Q: What are the two sequences?

A: The target is a bacterial Activator of Hsp90 ATPase homologue 1/2-like C-terminal domain-containing protein: MTDLTIEKPVQLSPEWAFQLISAPEFLPSWWGPKGITLGEHDLDFTRPGPWSSVMIEPENGWHRVSGEVIGVTAGQAVELSWAWHDRETGDRGHESRVRLAVRADGQGGTILTLQQTGLADAESARLHHEGCASSLDRIDRLVTPAGPIP

The starting design is a 93-residue minibinder: QFTQEEMEFGLFLKVLVYWYARENGEDEDEVVEKLRAAFKESGKDAVSFLEELIDKLDDENFKDRFRRFLESFADVLESGGGEEVMEYFFERQ

The predicted pose of the binder on its target:
Amino acid sequence: MTDLTIEKPVQLSPEWAFQLISAPEFLPSWWGPKGITLGEHDLDFTRPGPWSSVMIEPENGWHRVSGEVIGVTAGQAVELSWAWHDRETGDRGHESRVRLAVRADGQGGTILTLQQTGLADAESARLHHEGCASSLDRIDRLVTPAGPIP
Amino acid sequence: QFTQEEMEFGLFLKVLVYWYARENGEDEDEVVEKLRAAFKESGKDAVSFLEELIDKLDDENFKDRFRRFLESFADVLESGGGEEVMEYFFERQ
Repeated sequence: MTDLTIEKPVQLSPEWAFQLISAPEFLPSWWGPKGITLGEHDLDFTRPGPWSSVMIEPENGWHRVSGEVIGVTAGQAVELSWAWHDRETGDRGHESRVRLAVRADGQGGTILTLQQTGLADAESARLHHEGCASSLDRIDRLVTPAGPIP
Repeated sequence: QFTQEEMEFGLFLKVLVYWYARENGEDEDEVVEKLRAAFKESGKDAVSFLEELIDKLDDENFKDRFRRFLESFADVLESGGGEEVMEYFFERQ
């Protein structure tokens, strides 16, 4: 299997959920798996054009990923190309496609969908699934109120 | 329980804290503690406090967008729901 799909329900309107997955003031707040510090970045999925980010693991160094925003369906979805950079050469490696989308859940909330296609092999797909799931779980921290809920 | 609009306001607050912390090179939990103390000590209502906080951000484009977000929560803030979310967000450690 070289493709992955993750769905995550969130208690946000579709409008707010779309801003969360596309807008440059929101993307950085959840971008990257748990434990990653976001370094230099250009994260704006509201329009076609290049994007990039550096993900910093304090004990394991940095990882650069980049691509193009291929298309935007306003209020609904963004489509990106995605490739990791070789740390020594800086060259972009194997390219895949990512789609981030929102849809109403019928109860005032939203289902977020992340699809990634064209991954190199099954092991790459498994690792990306783990990383993407971890990144989407950071959204839970943003949506859940701080402190105990009664 | 928080309404969906109150949850969205909470998201707004956390993102505002994220940017403030990042611009100042501070830890988010430490920023929450600092803002909790400042809000409590100020005696200001939530709108006034948040307007001043937004004014402290460096990025002018984000300031403008955050001001517009704050305006969109006027009903929540007038009903007292927004202050409930702020107090919950800031009081729990």

Q: Where do they meet?

A: Binder helices 1, 4 and 5 face a site with hydrophobic target residues such as Leu12, Trp16, Phe26 and Leu142, and polar ones such as Ser13, Glu25 and Ser29. All structures and binding effects here come from computation, not measurement. Each mutant is compared with the template, the best design so far.

Q: What are Gly10→Ile and Val15→Glu likely to do to binding?

A: Likely diminish it greatly. In binder helix 1, Gly10 grazes target Leu142 and Val15 rests on target Phe26. The mutant has no reliable pose. A charge against that ring may be costly, but crowding by isoleucine could also contribute.

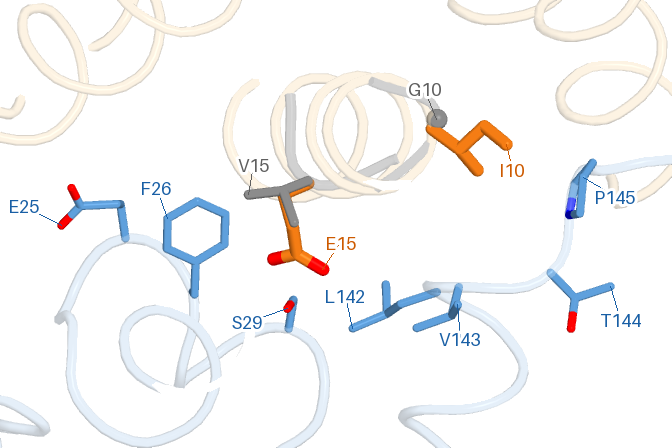
Gly10→Ile and Val15→Glu overlaid on the template's pose near target Phe26 and Leu142, with old side chains gray, new ones orange and target residues blue. The close-ups each come from a single predicted structure, whose polar contacts are dashed; some don't hold up in repeat predictions, and the text doesn't count them.

Q: Do Phe66→Trp and Phe73→Tyr weaken or strengthen binding?

A: They are predicted to weaken it. In helix 4, Trp66 leans on target Glu25, which Phe66 only brushes, and Tyr73 hydrogen-bonds to target Trp16 where Phe73 packs. Binder Glu8 and Lys14 lose their contacts with target Leu12 and Thr144, respectively, so the larger side chains may unsettle helix 1.

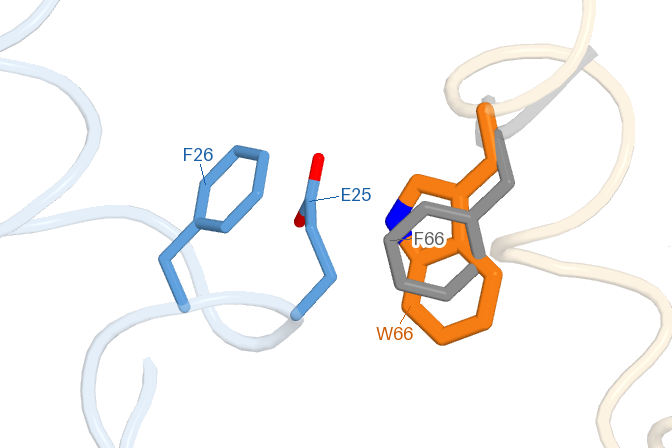
Phe66→Trp beside target Glu25 and Phe26.

Q: Should Phe66→Met go into the affinity-maturation round?

A: No; it is predicted to undermine binding severely, leaving no trustworthy pose. Phe66's faint contact with target Glu25 doesn't explain that. Its ring may support the binder's own fold.

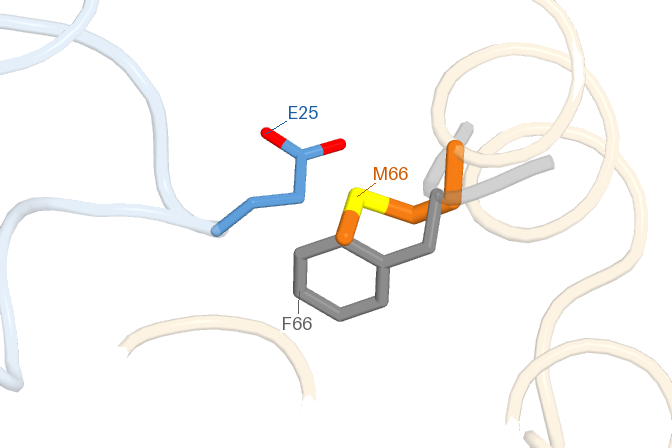
Phe66→Met near target Glu25.

Q: What are Glu8→Arg and Phe69→Leu likely to do?

A: Likely diminish binding sharply. Binder Glu8 hydrogen-bonds to the backbone and side chain of target Ser13 and touches Leu12 and Trp16; arginine keeps only Trp16. Binder Phe69 covers target Trp16, Gln19 and Phe26, while leucine reaches only Phe26. Either loss could be responsible.

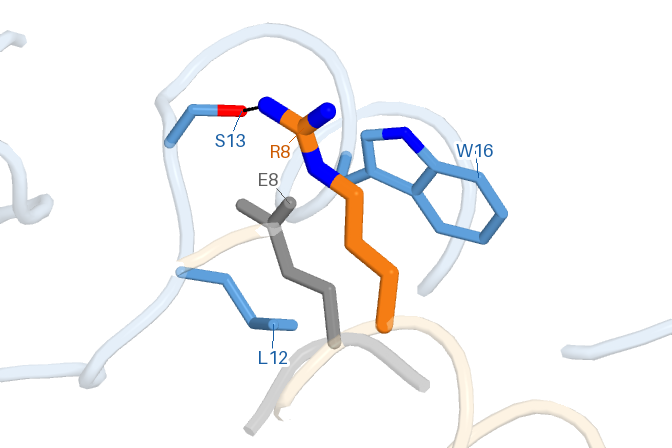
Glu8→Arg with target Leu12, Ser13 and Trp16.

Q: Do Tyr18→Ala and Asp64→Lys weaken or strengthen binding?

A: They weaken it in the prediction. Binder Tyr18 lies on target Pro28 and Ser29 and hydrogen-bonds to the Pro28 backbone; alanine does neither. Binder Arg22 also loses its bonds to the backbone of target Leu38 and Gly39. Position 64 makes no lasting contact either way, so alanine is the likelier cause, though it isn't tested alone.

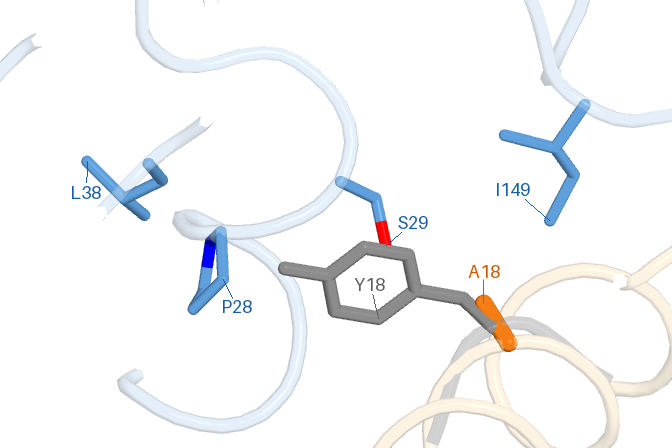
Tyr18→Ala near target Pro28, Ser29 and Leu38.

Q: Should Gln93→Arg go forward for maturation?

A: Optional; predicted binding is about the same, and the template keeps glutamine. This last binder residue has no stable hold on the target. Arginine brings a like charge near target Arg141, perhaps tolerated because a chain end can move.

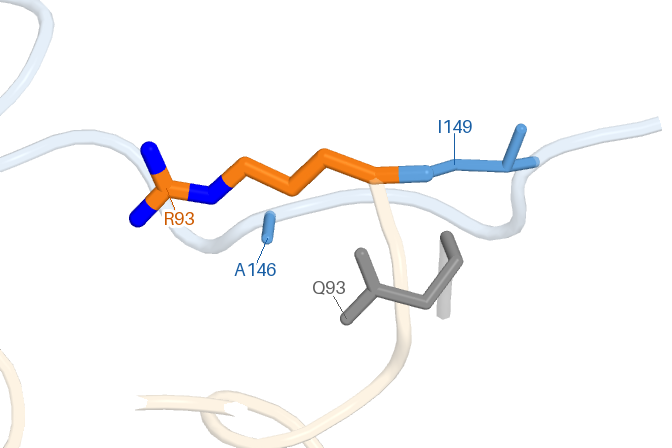
Gln93→Arg near target Ala146 and Ile149.

Q: What's the likely effect of Gly10→Tyr with Tyr88→Met?

A: Likely diminished binding. Tyr10 gains packing on target Leu142 and Pro145. In helix 5, however, Tyr88 spans target Pro145, Pro148, Ile149 and Pro150, and methionine retains only Pro145. Binder Leu11 gains contacts, but Lys14 loses its bonds to the backbone of target Arg141 and Thr144. The added packing apparently doesn't repay the losses.

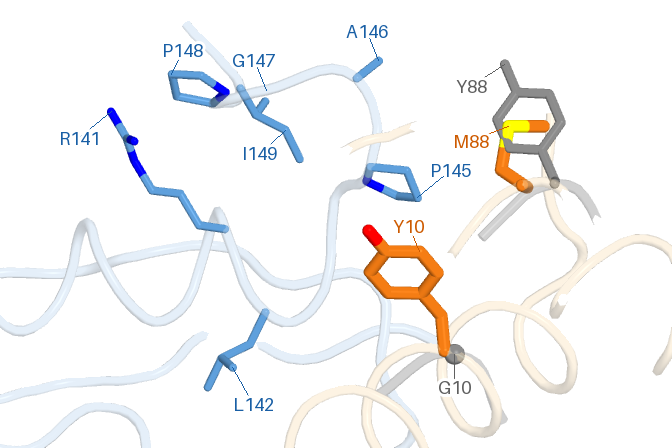
Gly10→Tyr and Tyr88→Met with target Leu142, Pro145, Pro148 and Ile149.

Q: Do Glu8→Gly and Leu11→Phe weaken or strengthen binding?

A: They are expected to weaken it greatly, and no dependable pose emerges. Glycine cannot make Glu8's bonds to target Ser13 and tends to loosen helices. Binder Leu11 nestles among target Leu12, Trp16 and Leu142, where a ring may not fit. The two effects can't be separated.

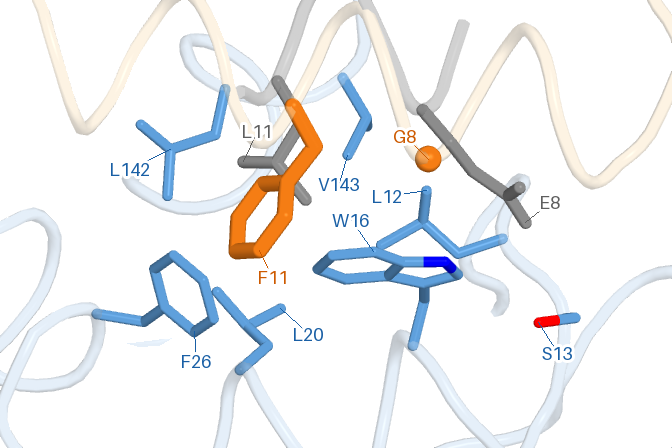
Glu8→Gly and Leu11→Phe among target Leu12, Ser13, Trp16 and Leu142.

Q: Should Gln4→Ile and Tyr18→Gln go into the maturation round?

A: Yes; together they boost predicted binding, and this mutant becomes the template. Binder Gln4 touches target Leu12 and Ser13 and bonds to the Gly108 backbone. Isoleucine gives up that bond but packs against all three and Gln11. Binder Gln18 trades tyrosine's contacts for a hydrogen bond to target Ser29, and binder Phe12 now meets target Trp16. Arg22's backbone bonds vanish again, so they appear dispensable.

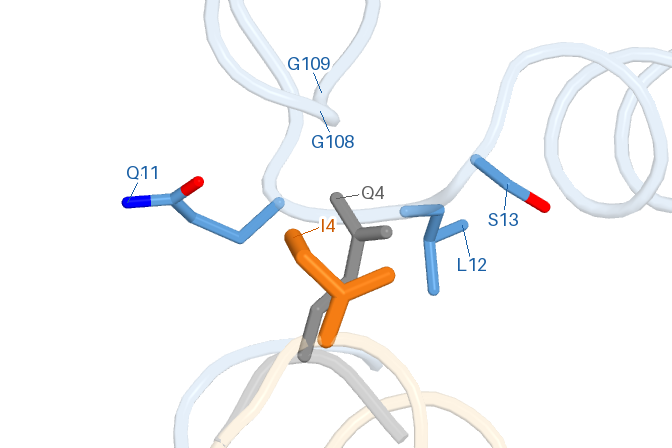
Gln4→Ile against target Gln11, Leu12, Ser13 and Gly108.

Q: What's Ile4→Lys likely to do to binding?

A: Likely diminish it greatly. Isoleucine's packing shrinks to a glancing touch on target Ser13, and binder Phe2, Met7 and Phe12 also lose contacts. A flexible, charged chain seems a poor substitute for a compact hydrophobic one here.

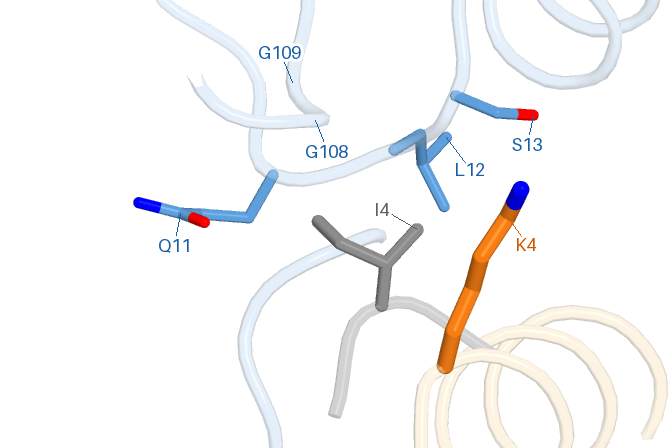
Ile4→Lys near target Gln11, Leu12, Ser13 and Gly108.

Q: Does Ile4→Arg weaken or strengthen binding?

A: It is predicted to weaken it, though less than lysine. Arginine keeps the packing on target Leu12, Ser13 and Gly108 and hydrogen-bonds to Gln11 and the Gly108 backbone, but binder Phe12 leaves target Trp16. Those bonds may only partly offset the cost of confining a charge.

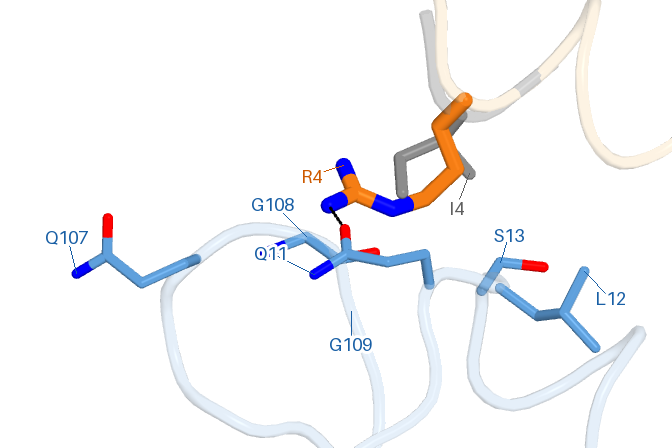
Ile4→Arg with target Gln11, Leu12, Ser13 and Gly108.

Q: Should Phe12→Tyr and Arg65→Met go forward for maturation?

A: No; they seem to undermine modelled binding badly. Binder Tyr12 sits on target Trp16 as phenylalanine does. Met65 still touches target Glu25 but cannot form arginine's salt bridge. That is the clearest loss, although the new hydroxyl could also matter.

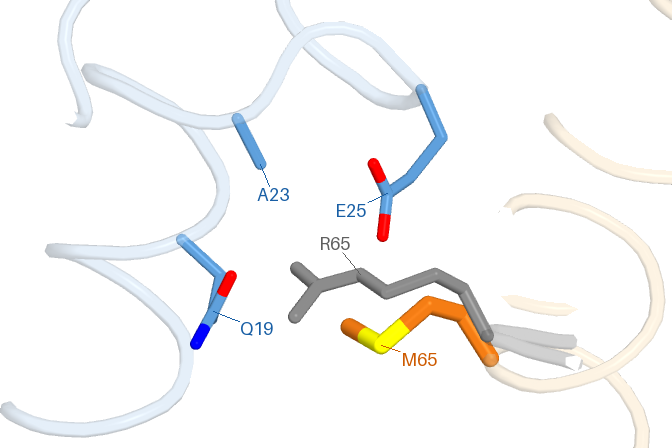
Arg65→Met near target Gln19, Ala23 and Glu25.

Q: What's Lys14→Pro likely to do to binding?

A: Likely diminish it severely. Binder Lys14 packs on target Leu142 and hydrogen-bonds to the backbone of Arg141, Leu142 and Thr144. Proline loses all of this and probably distorts helix 1; binder Gln18 also lets go of target Ser29.

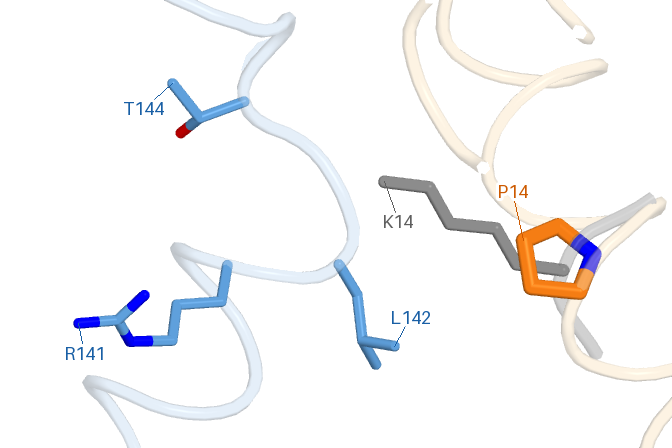
Lys14→Pro beside target Arg141, Leu142 and Thr144.

Q: Do Lys14→Tyr and Gln18→Thr weaken or strengthen binding?

A: The prediction is that they weaken it. Binder Tyr14 rests on target Ser29 and Leu142 but lacks lysine's backbone bonds, and the shorter Thr18 loses the bond to Ser29. Packing seems not to replace these polar contacts.

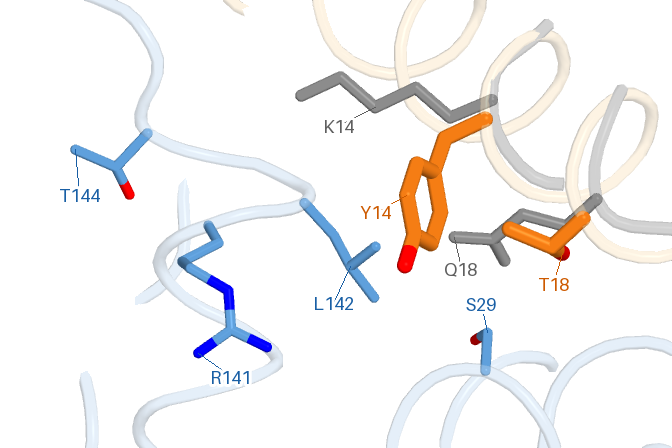
Lys14→Tyr and Gln18→Thr with target Ser29, Arg141, Leu142 and Thr144.

Q: Should Glu5→Arg go into the maturation round?

A: Yes; it is predicted to boost binding and joins the template. Neither side chain holds on to the target, so direct contacts don't explain the gain. Binder Tyr88 and Phe89 pick up target Pro145 and Val143, respectively, while binder Phe2 and Met7 leave Pro145. The charge reversal may act indirectly, through electrostatics or a shifted pose.

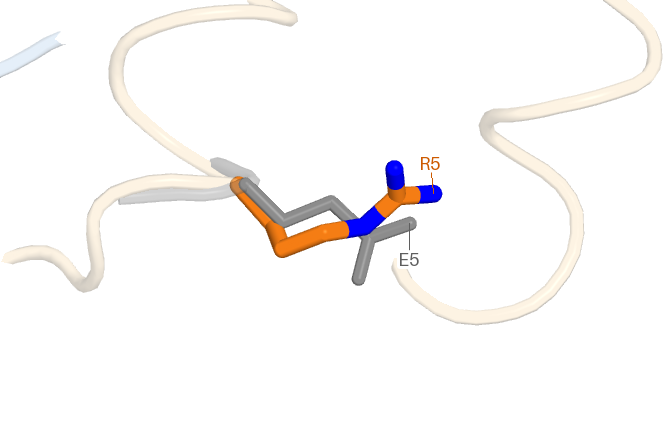
Glu5→Arg, with no target residue close enough to be drawn.

Q: What are Leu11→His and Arg65→Lys likely to do?

A: Likely diminish binding greatly. Binder Leu11 contacts target Leu12, Trp16, Leu20, Phe26 and Leu142. Histidine bonds to Trp16 and reaches Val143, but loses Leu12 and puts a polar ring in a hydrophobic hollow. Binder Lys65 keeps the salt bridge to target Glu25 without arginine's packing. Histidine is the more plausible cause, but neither edit is isolated.

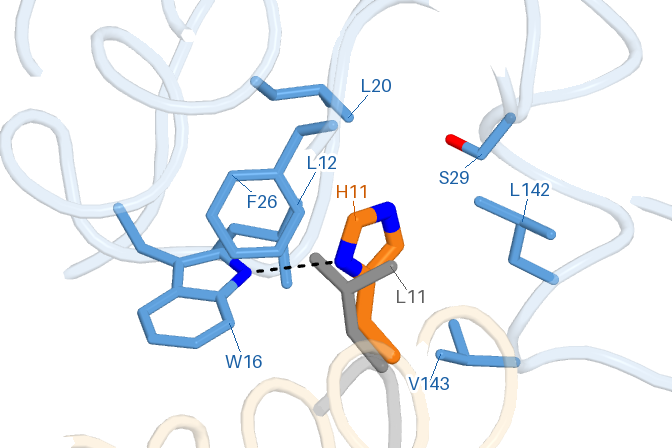
Leu11→His among target Leu12, Trp16, Leu20, Phe26 and Leu142.

Q: Which design is best overall?

A: The one carrying Gln4→Ile, Glu5→Arg and Tyr18→Gln. It has a confidently modelled interface and is predicted to bind far better than the start: QFTIREMEFGLFLKVLVQWYARENGEDEDEVVEKLRAAFKESGKDAVSFLEELIDKLDDENFKDRFRRFLESFADVLESGGGEEVMEYFFERQ

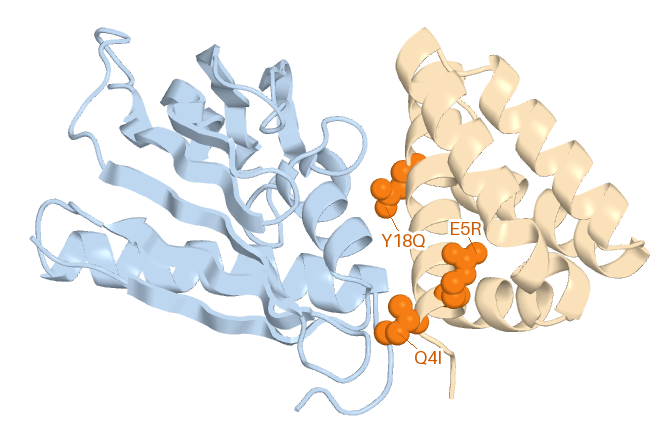
The final complex, with the target pale blue, the binder pale orange and side chains that differ from the start as orange spheres.

Q: What does this target want from a binder?

A: The predictions favor a hydrophobic center, with binder Leu11, Phe12, Val15, Phe69 and Phe73 covering the patch around target Trp16 and Phe26. At the edges, they favor compact Ile4 against target Leu12, and binder Tyr88 and Phe89 near target Pro145. The favored polar anchors are binder Glu8 on target Ser13 and binder Arg65 on target Glu25, though edits to both come only in pairs.

They also favor keeping binder Phe66 and Lys14, with Arg5 and Gln18, although in the final model Lys14 only packs on target Leu142 and Gln18 has no persistent contact. They disfavor positive charge at binder position 4, proline within helix 1, methionine at 66 and, less certainly, polar or bulkier groups in the hydrophobic center.